# Designing a nanobody against a Vibrio DUF2799 protein

The target is a DUF2799 domain-containing protein from Vibrio.

Target sequence: MKWKVLLFSFALVGCSSQITPMLSDDVDAWQSYGEQRASDGYIVQSEKKLLAYAISGEVTSEQYQAYLNGYQLGKEEYCQQDARMLGRLGKPYRGICNDIDPFFQSDYDNAYRLW

Starting nanobody, numbered sequentially rather than by an antibody scheme: QVQLVESGGGLVQPGGSLRLSCAASGSTKYIFSMGWYRQAPGEQRESVASMYITGRAIYADSVKGRFTISRDNAKNTVALQMNSLKPEDTAVYYCHARIVLGDGEKPYWGQGTQVTVSS

Modelled complex:
């Protein structure tokens, strides 16, 4: 079960290239998306990449600013977790905590290597 | 291309004040954070104060209550007001910024400005 769960994660994401627009013009939607993005441990996205998600087909500076504000909030939360536990569980770490917790990477790497 | 230029360093007596300023130029549309690091001779570079895109400021414990960071978003400038200076604040102070260029964020550093607190 445990090692199959890792394979399921990649398999469920791997072949879909479809991008459905899902971000309304509401700046709160952009902030919430940014927060979730960082809380899930992903790197920040460019305006160009987010264009495909915008229902209007455009990304305004206000919307992207809201995304970045949310992303910072999510990053602050994400970087509070125990990096050693993340490594012991074999979960990916994409290096987003360097400015918040300079020991996060080394704590993660040391625990991950025990695998 | 991004350039960070510091100013305002110098020699000051204990208990005195200095104001550092840093201006960012170039590809600076989305500055994720700006702030200050310092390095004394023989020491590792340490964070002093940072202001994030959210407007939230964080400070090293050793400077809380004495230093204040502020940012002028229109000019992409950050300032550090340093009050009640002590000899242990003597260091080279580096402006630091994290800027979104493409996917991800990239760090940029200034050349540093010397702050010396001595009688």
């Amino acid at each position: 079960m445990k090692w199959k769960v890792l394979l399921f994660s990649f398999a469920l994401v791997g072949c879909s290239s479809q991008i459905t627009p899902m971000l309304s013009d509401d700046v709160d939607a952009w902030q919430s998306y940014g927060e979730q993005r960082a809380s899930d441990g992903y790197i920040v996205q460019s305006e160009k990449k987010l264009l495909a998600y915008a229902i209007s087909g455009e990304v305004t500076s206000e919307q992207y600013q809201a995304y970045l504000n949310g992303y910072q909030l999510g990053k602050e939360e994400y970087c509070q977790q125990d990096a050693r536990m993340l490594g012991r569980l074999g979960k990916p770490y994409r290096g987003i905590c360097n400015d918040i917790d300079p020991f996060f990477q080394s704590d993660y790497d040391n625990a991950y290597r025990l695998w | 291309q991004v350039q960070l230029v510091e100013s305002g360093g110098g020699l000051v007596q204990p208990g005195g004040s200095l104001r550092l300023s840093c201006a960012a130029s170039g590809s600076t549309k989305y500055i994720f954070s700006m702030g200050w690091y310092r390095q004394a001779p023989g020491e590792q570079r340490e964070s002093v104060a940072s202001m994030y895109i959210t407007g939230r400021a964080i400070y090293a414990d050793s400077v809380k209550g004495r230093f204040t960071i502020s940012r002028d978003n229109a000019k992409n400038t950050v300032a550090l007001q340093m009050n009640s200076l002590k000899p242990e604040d003597t260091a080279v102070y580096y402006c630091h910024a994290r800027i979104v260029l493409g996917d991800g964020e990239k760090p940029y550093w200034g050349q540093g400005t010397q702050v010396t607190v001595s009688s």

All structures and binding effects here are computed, not measured, and may be mistaken.

## CDR3 and the target's V44–S46 loop

The first mutant, V100A/G102N/G104L, changed the nanobody's CDR3. V100 rested against target V44, G102 grazed target S46, and G104 formed a backbone-to-backbone hydrogen bond with V44. Predicted affinity fell sharply, and no reliable binding pose emerged. Alanine offers less hydrophobic surface, and replacing glycines restricts how a loop can bend, so any of these changes could have contributed.

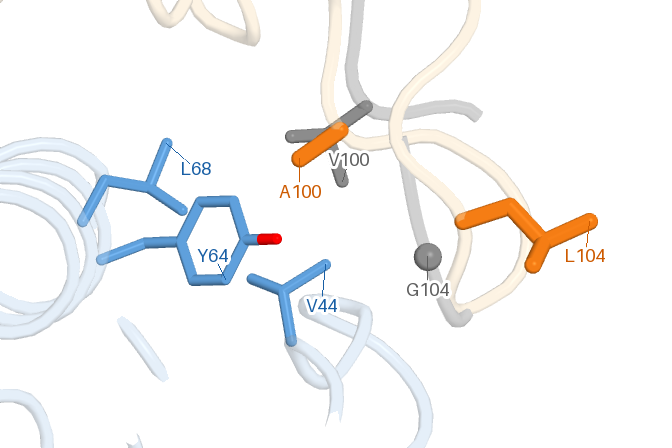
V100A and G104L near target V44, Y64 and L68, with old side chains in gray, new ones in orange and target residues in blue. Each close-up shows one of several predicted models, with close polar atoms joined by dashes; only those that persist from model to model count as bonds in the text.

The starting design remained the template, the best design so far and the base for each new mutant. G102R changed only the glycine that brushed target S46. The modelled interaction became much weaker, with no dependable pose. So light a contact hardly explains the loss; the loop may need glycine's flexibility, or lack room for a side chain.

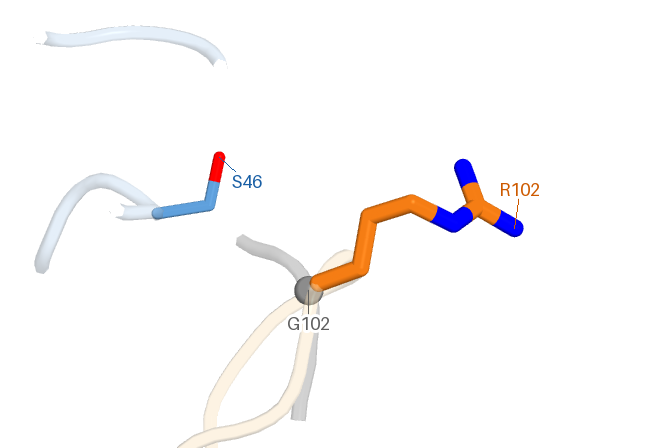
G102R beside target S46, with the mutant laid onto the template's pose.

In R98G/G102M/D103E, the same glycine changed along with two charged residues. Nanobody R98 lay against target D99, near the like charge of target K75, while D103 hydrogen-bonded to the side chain and backbone of target S46 and formed a salt bridge with K49. This mutant badly underperformed in silico and could not be placed with confidence. Losing G102 might have been enough, though glutamate's extra length could also have upset the bonds to S46.

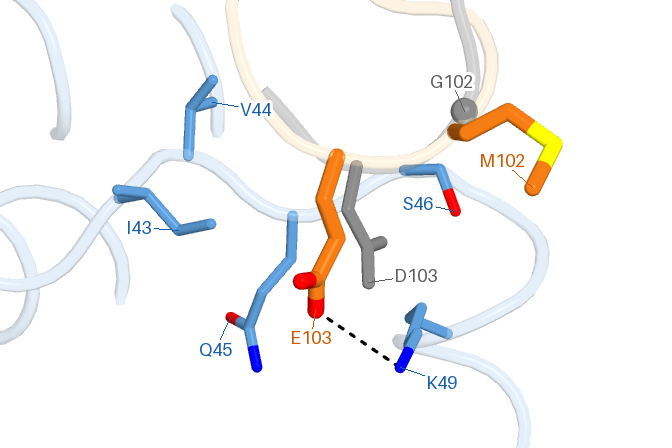
D103E and G102M beside target residues I43 to S46 and K49.

## CDR1 and CDR2 along the target's helical face

F32A/Y52D/I53M altered three hydrophobic nanobody residues. F32 in CDR1 touched target L68, Y71 and Q72; in CDR2, Y52 touched Q72 and I53 touched L68. Predicted affinity was lower. The nanobody adopted a different pose, with D52 against target F103 and no lasting contacts from A32 or M53. Removing both aromatic rings plausibly left too little to hold the original arrangement.

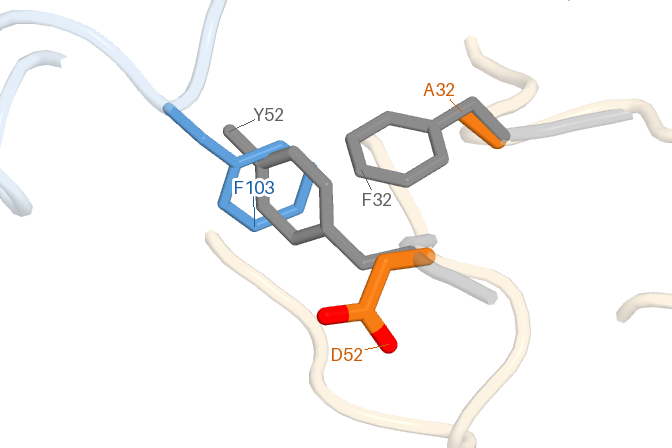
F32A and Y52D with target F103, with the template laid onto the mutant's pose.

Next came Y30N/I53F/R56H. Nanobody Y30 hydrogen-bonded to target E47 and S61 and nestled against E47, Y64 and L68. I53 also met L68, and R56 formed a salt bridge with target E76. The combination was expected to reduce affinity greatly, and its pose was uncertain. Asparagine lacks tyrosine's reach and mostly neutral histidine is a poor partner for glutamate, though neither effect was isolated.

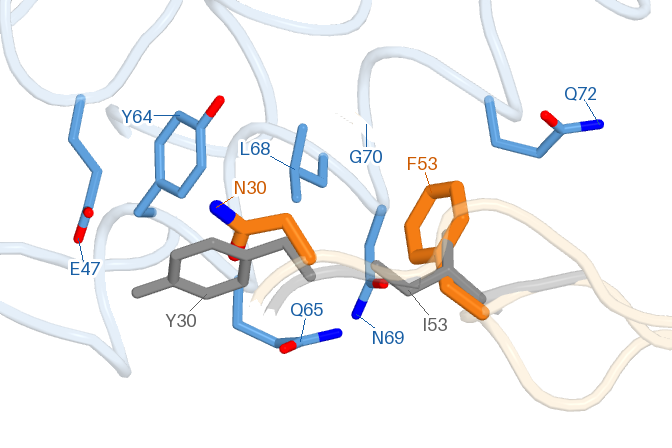
Y30N and I53F, laid onto the template's pose, near target E47, Y64, L68, N69 and Q72.

## Positions 100 and 30, near target V44 and E47

V100Y put a large aromatic ring where the nanobody's valine met target V44. Predicted affinity dropped steeply, and no convincing pose was found. Because alanine had also appeared here in a poorly performing mutant, this spot may call for something close to valine's size and shape.

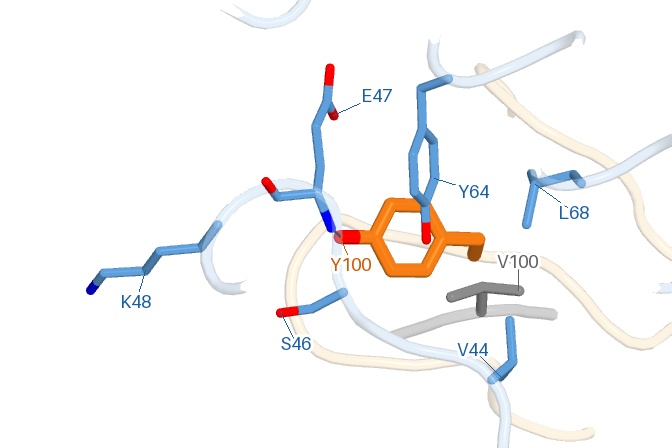
V100Y among target V44, S46, E47, K48, Y64 and L68.

Y30S/V100M/D103T changed the tyrosine bonded to target E47 and S61, the valine against V44, and the aspartate that engaged S46 and K49. The modelled interaction was far weaker, and its geometry unresolved. Serine cannot fill tyrosine's space, methionine is longer than valine, and threonine cannot make a salt bridge, leaving several possible causes.

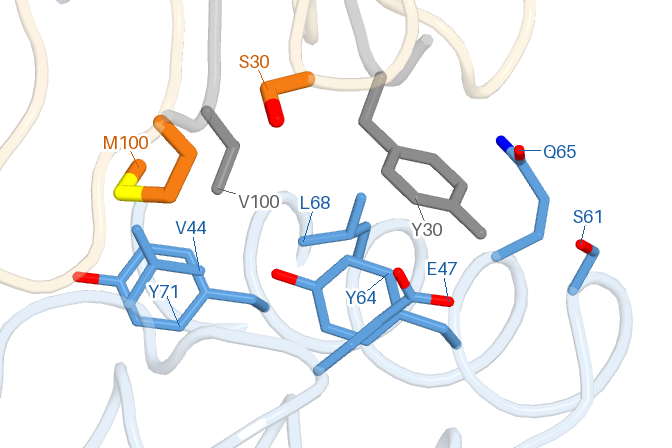
Y30S and V100M, laid onto the template's pose, near target V44, E47, S61, Y64 and L68.

Y30F/T54I/E105V removed polar groups from all three CDRs. Y30 bonded to target E47 and S61, T54 lay against N69, Q72 and L73, and E105 paired with target K75 while sitting near the like-charged D99. In silico, the mutant fell far short of the template and lacked a trustworthy pose. Losing the tyrosine hydroxyl and the salt bridge may have outweighed any added hydrophobic contact.

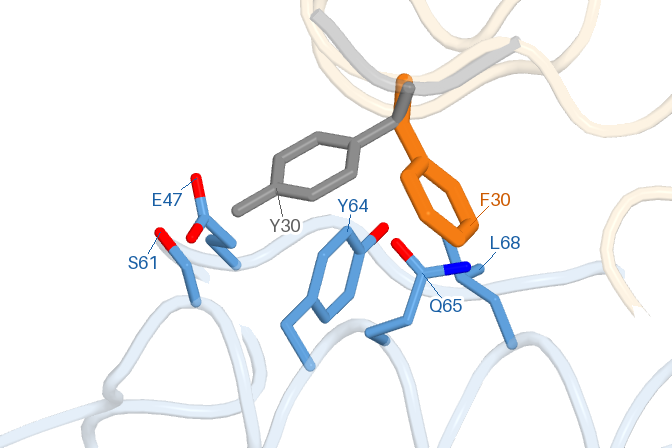
Y30F, laid onto the template's pose, beside target E47, S61, Y64, Q65 and L68.

Y30F/I53M/G102Q again removed the hydroxyl that reached target E47 and S61, and also replaced the isoleucine on L68 and the glycine near S46. Predicted affinity was much lower, with no settled pose. This fits a role for the hydroxyl but cannot establish one, since G102 changed too.

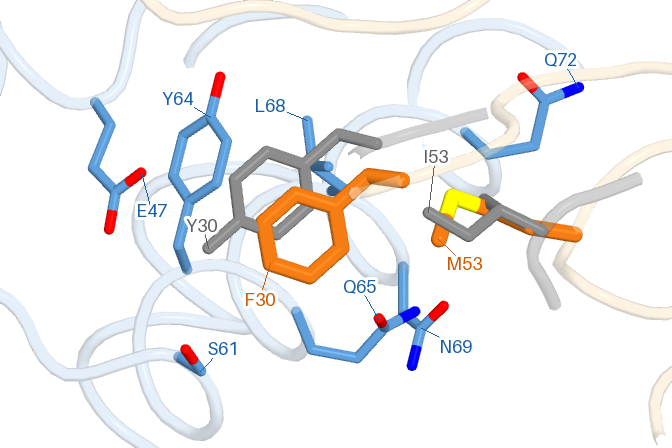
Y30F and I53M near target E47, S61, Y64, L68, N69 and Q72.

## Position 98 and the aromatic contacts

R98N replaced the nanobody arginine that lay against target D99 and close to target K75. Predicted affinity increased, and this mutant became the template. N98 kept the contact with D99 and added a hydrogen bond to it. A neutral amide probably suits this spot because it can engage the aspartate without repelling the lysine.

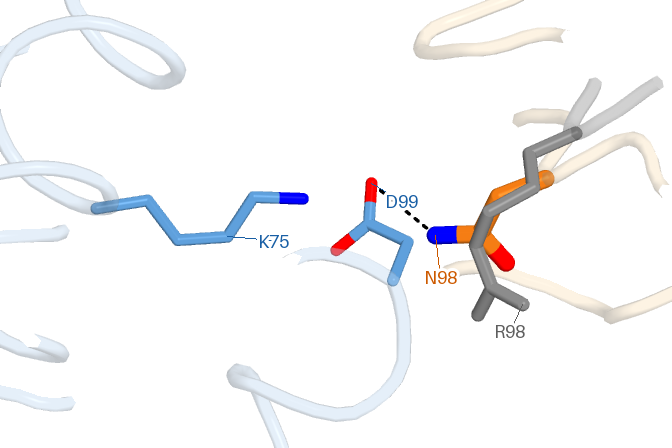
R98N beside target K75 and D99.

On the new template, Y30D swapped out a tyrosine that hydrogen-bonded to target E47 and leaned on E47, Y64 and L68. The modelled interaction weakened drastically, and the pose could no longer be trusted. Aspartate gives up the ring and brings a negative charge toward E47, so this single mutation suggests that Y30 is an anchor.

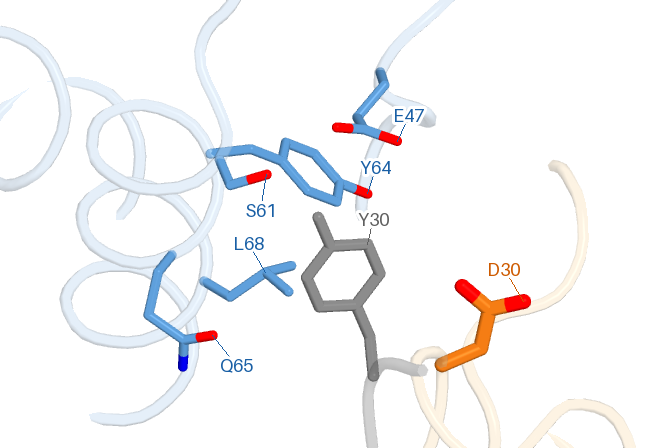
Y30D, laid onto the template's pose, near target E47, S61, Y64, Q65 and L68.

F32L/Y52L/N98Q turned two aromatics into leucines and lengthened the amide. In this template, nanobody F32 touched target V44, L68 and Y71. Y52 touched target Q72 and I100 and hydrogen-bonded to the backbone of D99, while N98 bonded to D99 as well. The mutant outperformed the template by a wide margin in silico and took its place.

L32 now met L68 and Q72, with a backbone hydrogen bond to Q72. L52 lay against target E76 and I100, and Q98 still touched D99, without the hydrogen bond. Elsewhere on the nanobody, S33 gained contact with D99, R56 settled against E76, and T54 traded Q72 for N69. Smaller side chains that were still hydrophobic may have let the loops seat better, but no single mutation can be credited.

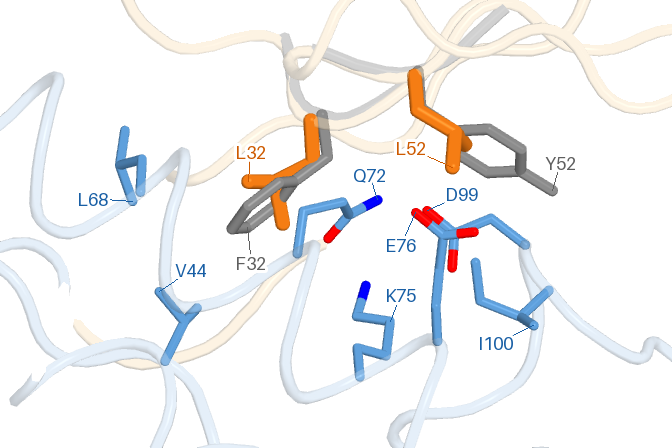
F32L and Y52L among target V44, L68, Q72, K75, E76, D99 and I100.

## CDR2 and its neighbours, near target E76 and I100

In T28V/L52R/E105D, nanobody T28 had no persistent target contact, L52 touched target E76 and I100, and E105 paired with K75 near D99. Predicted affinity decreased markedly. Yet R52 touched Q72 and formed a salt bridge with E76, and D105 kept the bridge to K75 while touching V44. V28 stayed clear of the target.

Nanobody L32 gained target Y71 and H96 gained D99, but position 52 lost target I100, Y30 lost its hydrogen bond to E47, and L32 let go of Q72. The new salt bridge apparently could not make up for those losses.

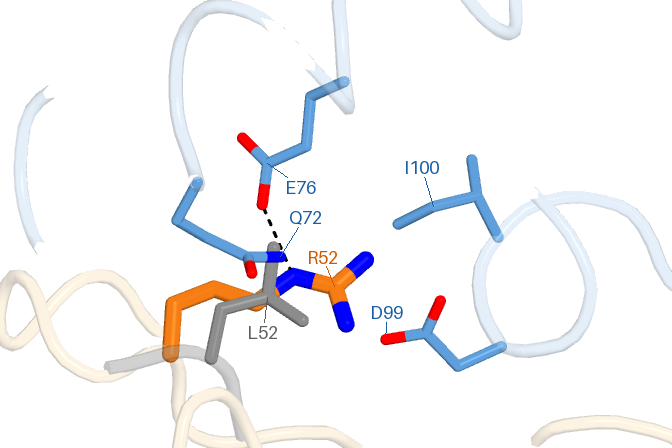
L52R near target Q72, E76, D99 and I100.

R56K/Q98D/I99P changed the arginine paired with target E76, the glutamine against target D99, and a nanobody isoleucine with no stable target contact. It was expected to reduce affinity severely, and yielded no credible pose. Aspartate at 98 would face another aspartate, proline could distort CDR3, and lysine might pair less well with E76; their effects cannot be separated.

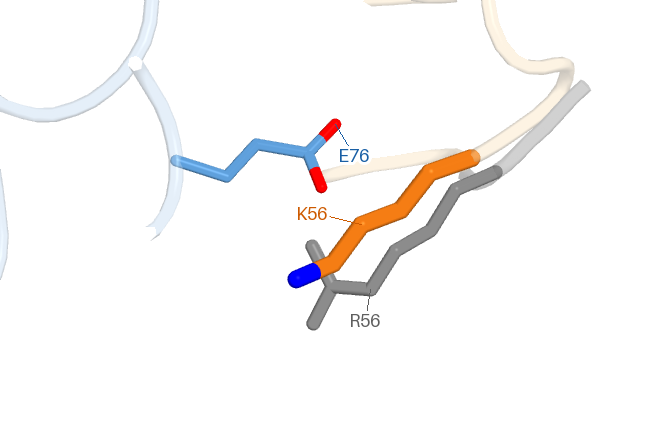
R56K beside target E76.

Y30D/L52F/A57T followed. Nanobody Y30 bonded to target E47 and also touched Y64, Q65 and L68, L52 met target E76 and I100, and A57 made no regular contact. Predicted affinity was far lower. D30 only skimmed Y64 and L68, F52 met Q72 and D99, and T57 remained uninvolved. Nanobody L32 also lost Q72, and S33 lost D99. Y30D is the likeliest cause, given its earlier effect alone.

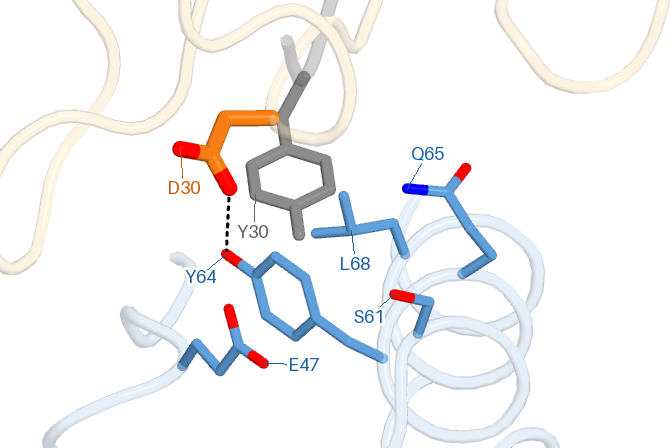
Y30D near target E47, S61, Y64, Q65 and L68.

L52F/I58K/I99A replaced the leucine against target E76 and I100, an isoleucine that just reached target I100, and the nanobody's I99, which had no steady partner. The modelled interaction got stronger, making this the new template. F52 spanned target Q72, D99 and I100, K58 hydrogen-bonded to the backbone of I100, and A99 made no lasting contact.

Nanobody K29 gained a backbone hydrogen bond to target Q65, I53 gained N69 and T54 regained Q72, while Y30 lost L68 and L32 lost Q72. A firmer hold on the target's D99–I100 loop may explain the improvement, although the mutations were not tested separately. It also suggests that L52F was not the main problem in the previous mutant.

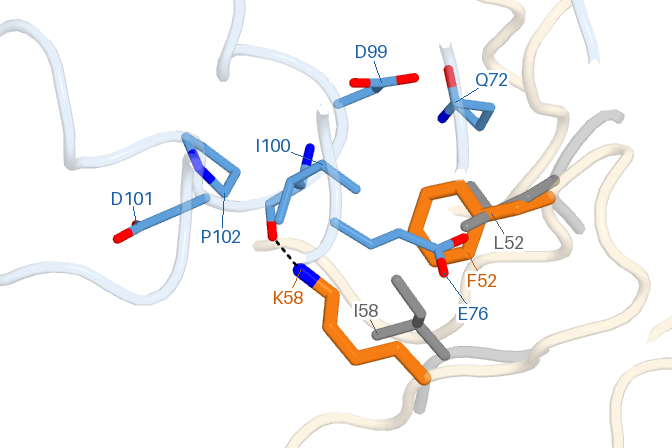
L52F and I58K near target Q72, E76 and the D99–P102 stretch.

## What this target wants from a binder

That mutant was the best overall, with a confidently modelled interface and much higher predicted affinity than the starting nanobody. It carried F32L/Y52F/I58K/R98Q/I99A.

Final sequence: QVQLVESGGGLVQPGGSLRLSCAASGSTKYILSMGWYRQAPGEQRESVASMFITGRAKYADSVKGRFTISRDNAKNTVALQMNSLKPEDTAVYYCHAQAVLGDGEKPYWGQGTQVTVSS

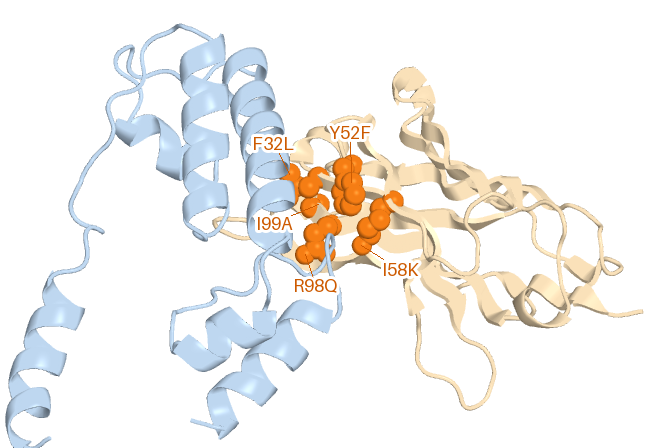
The final complex, with the target in pale blue, the nanobody in pale orange and side chains that differ from the start as orange spheres.

The predictions favor tyrosine at nanobody position 30, where it bonds to target E47 and rests on Y64. In CDR3 they favor a compact valine at 100 against target V44 and L68, and glycine at 102. Every mutant that replaced one of these three did much worse in silico. Nanobody D103 and G104 hydrogen-bond to the target's V44–S46 loop, while R56 and E105 pair with target E76 and K75. These also look worth keeping, though none was changed alone.

The room for predicted improvement lay around the target's L68–E76 face and D99–I100 loop. The better designs had a neutral amide at nanobody position 98, and the best combined it with leucine at 32, a hydrophobic residue at 52 and a lysine at 58 that reaches the target's backbone. The predictions argue against acid at 30 and bulk at 100 or 102 and, more tentatively, against charge at 52 or 98.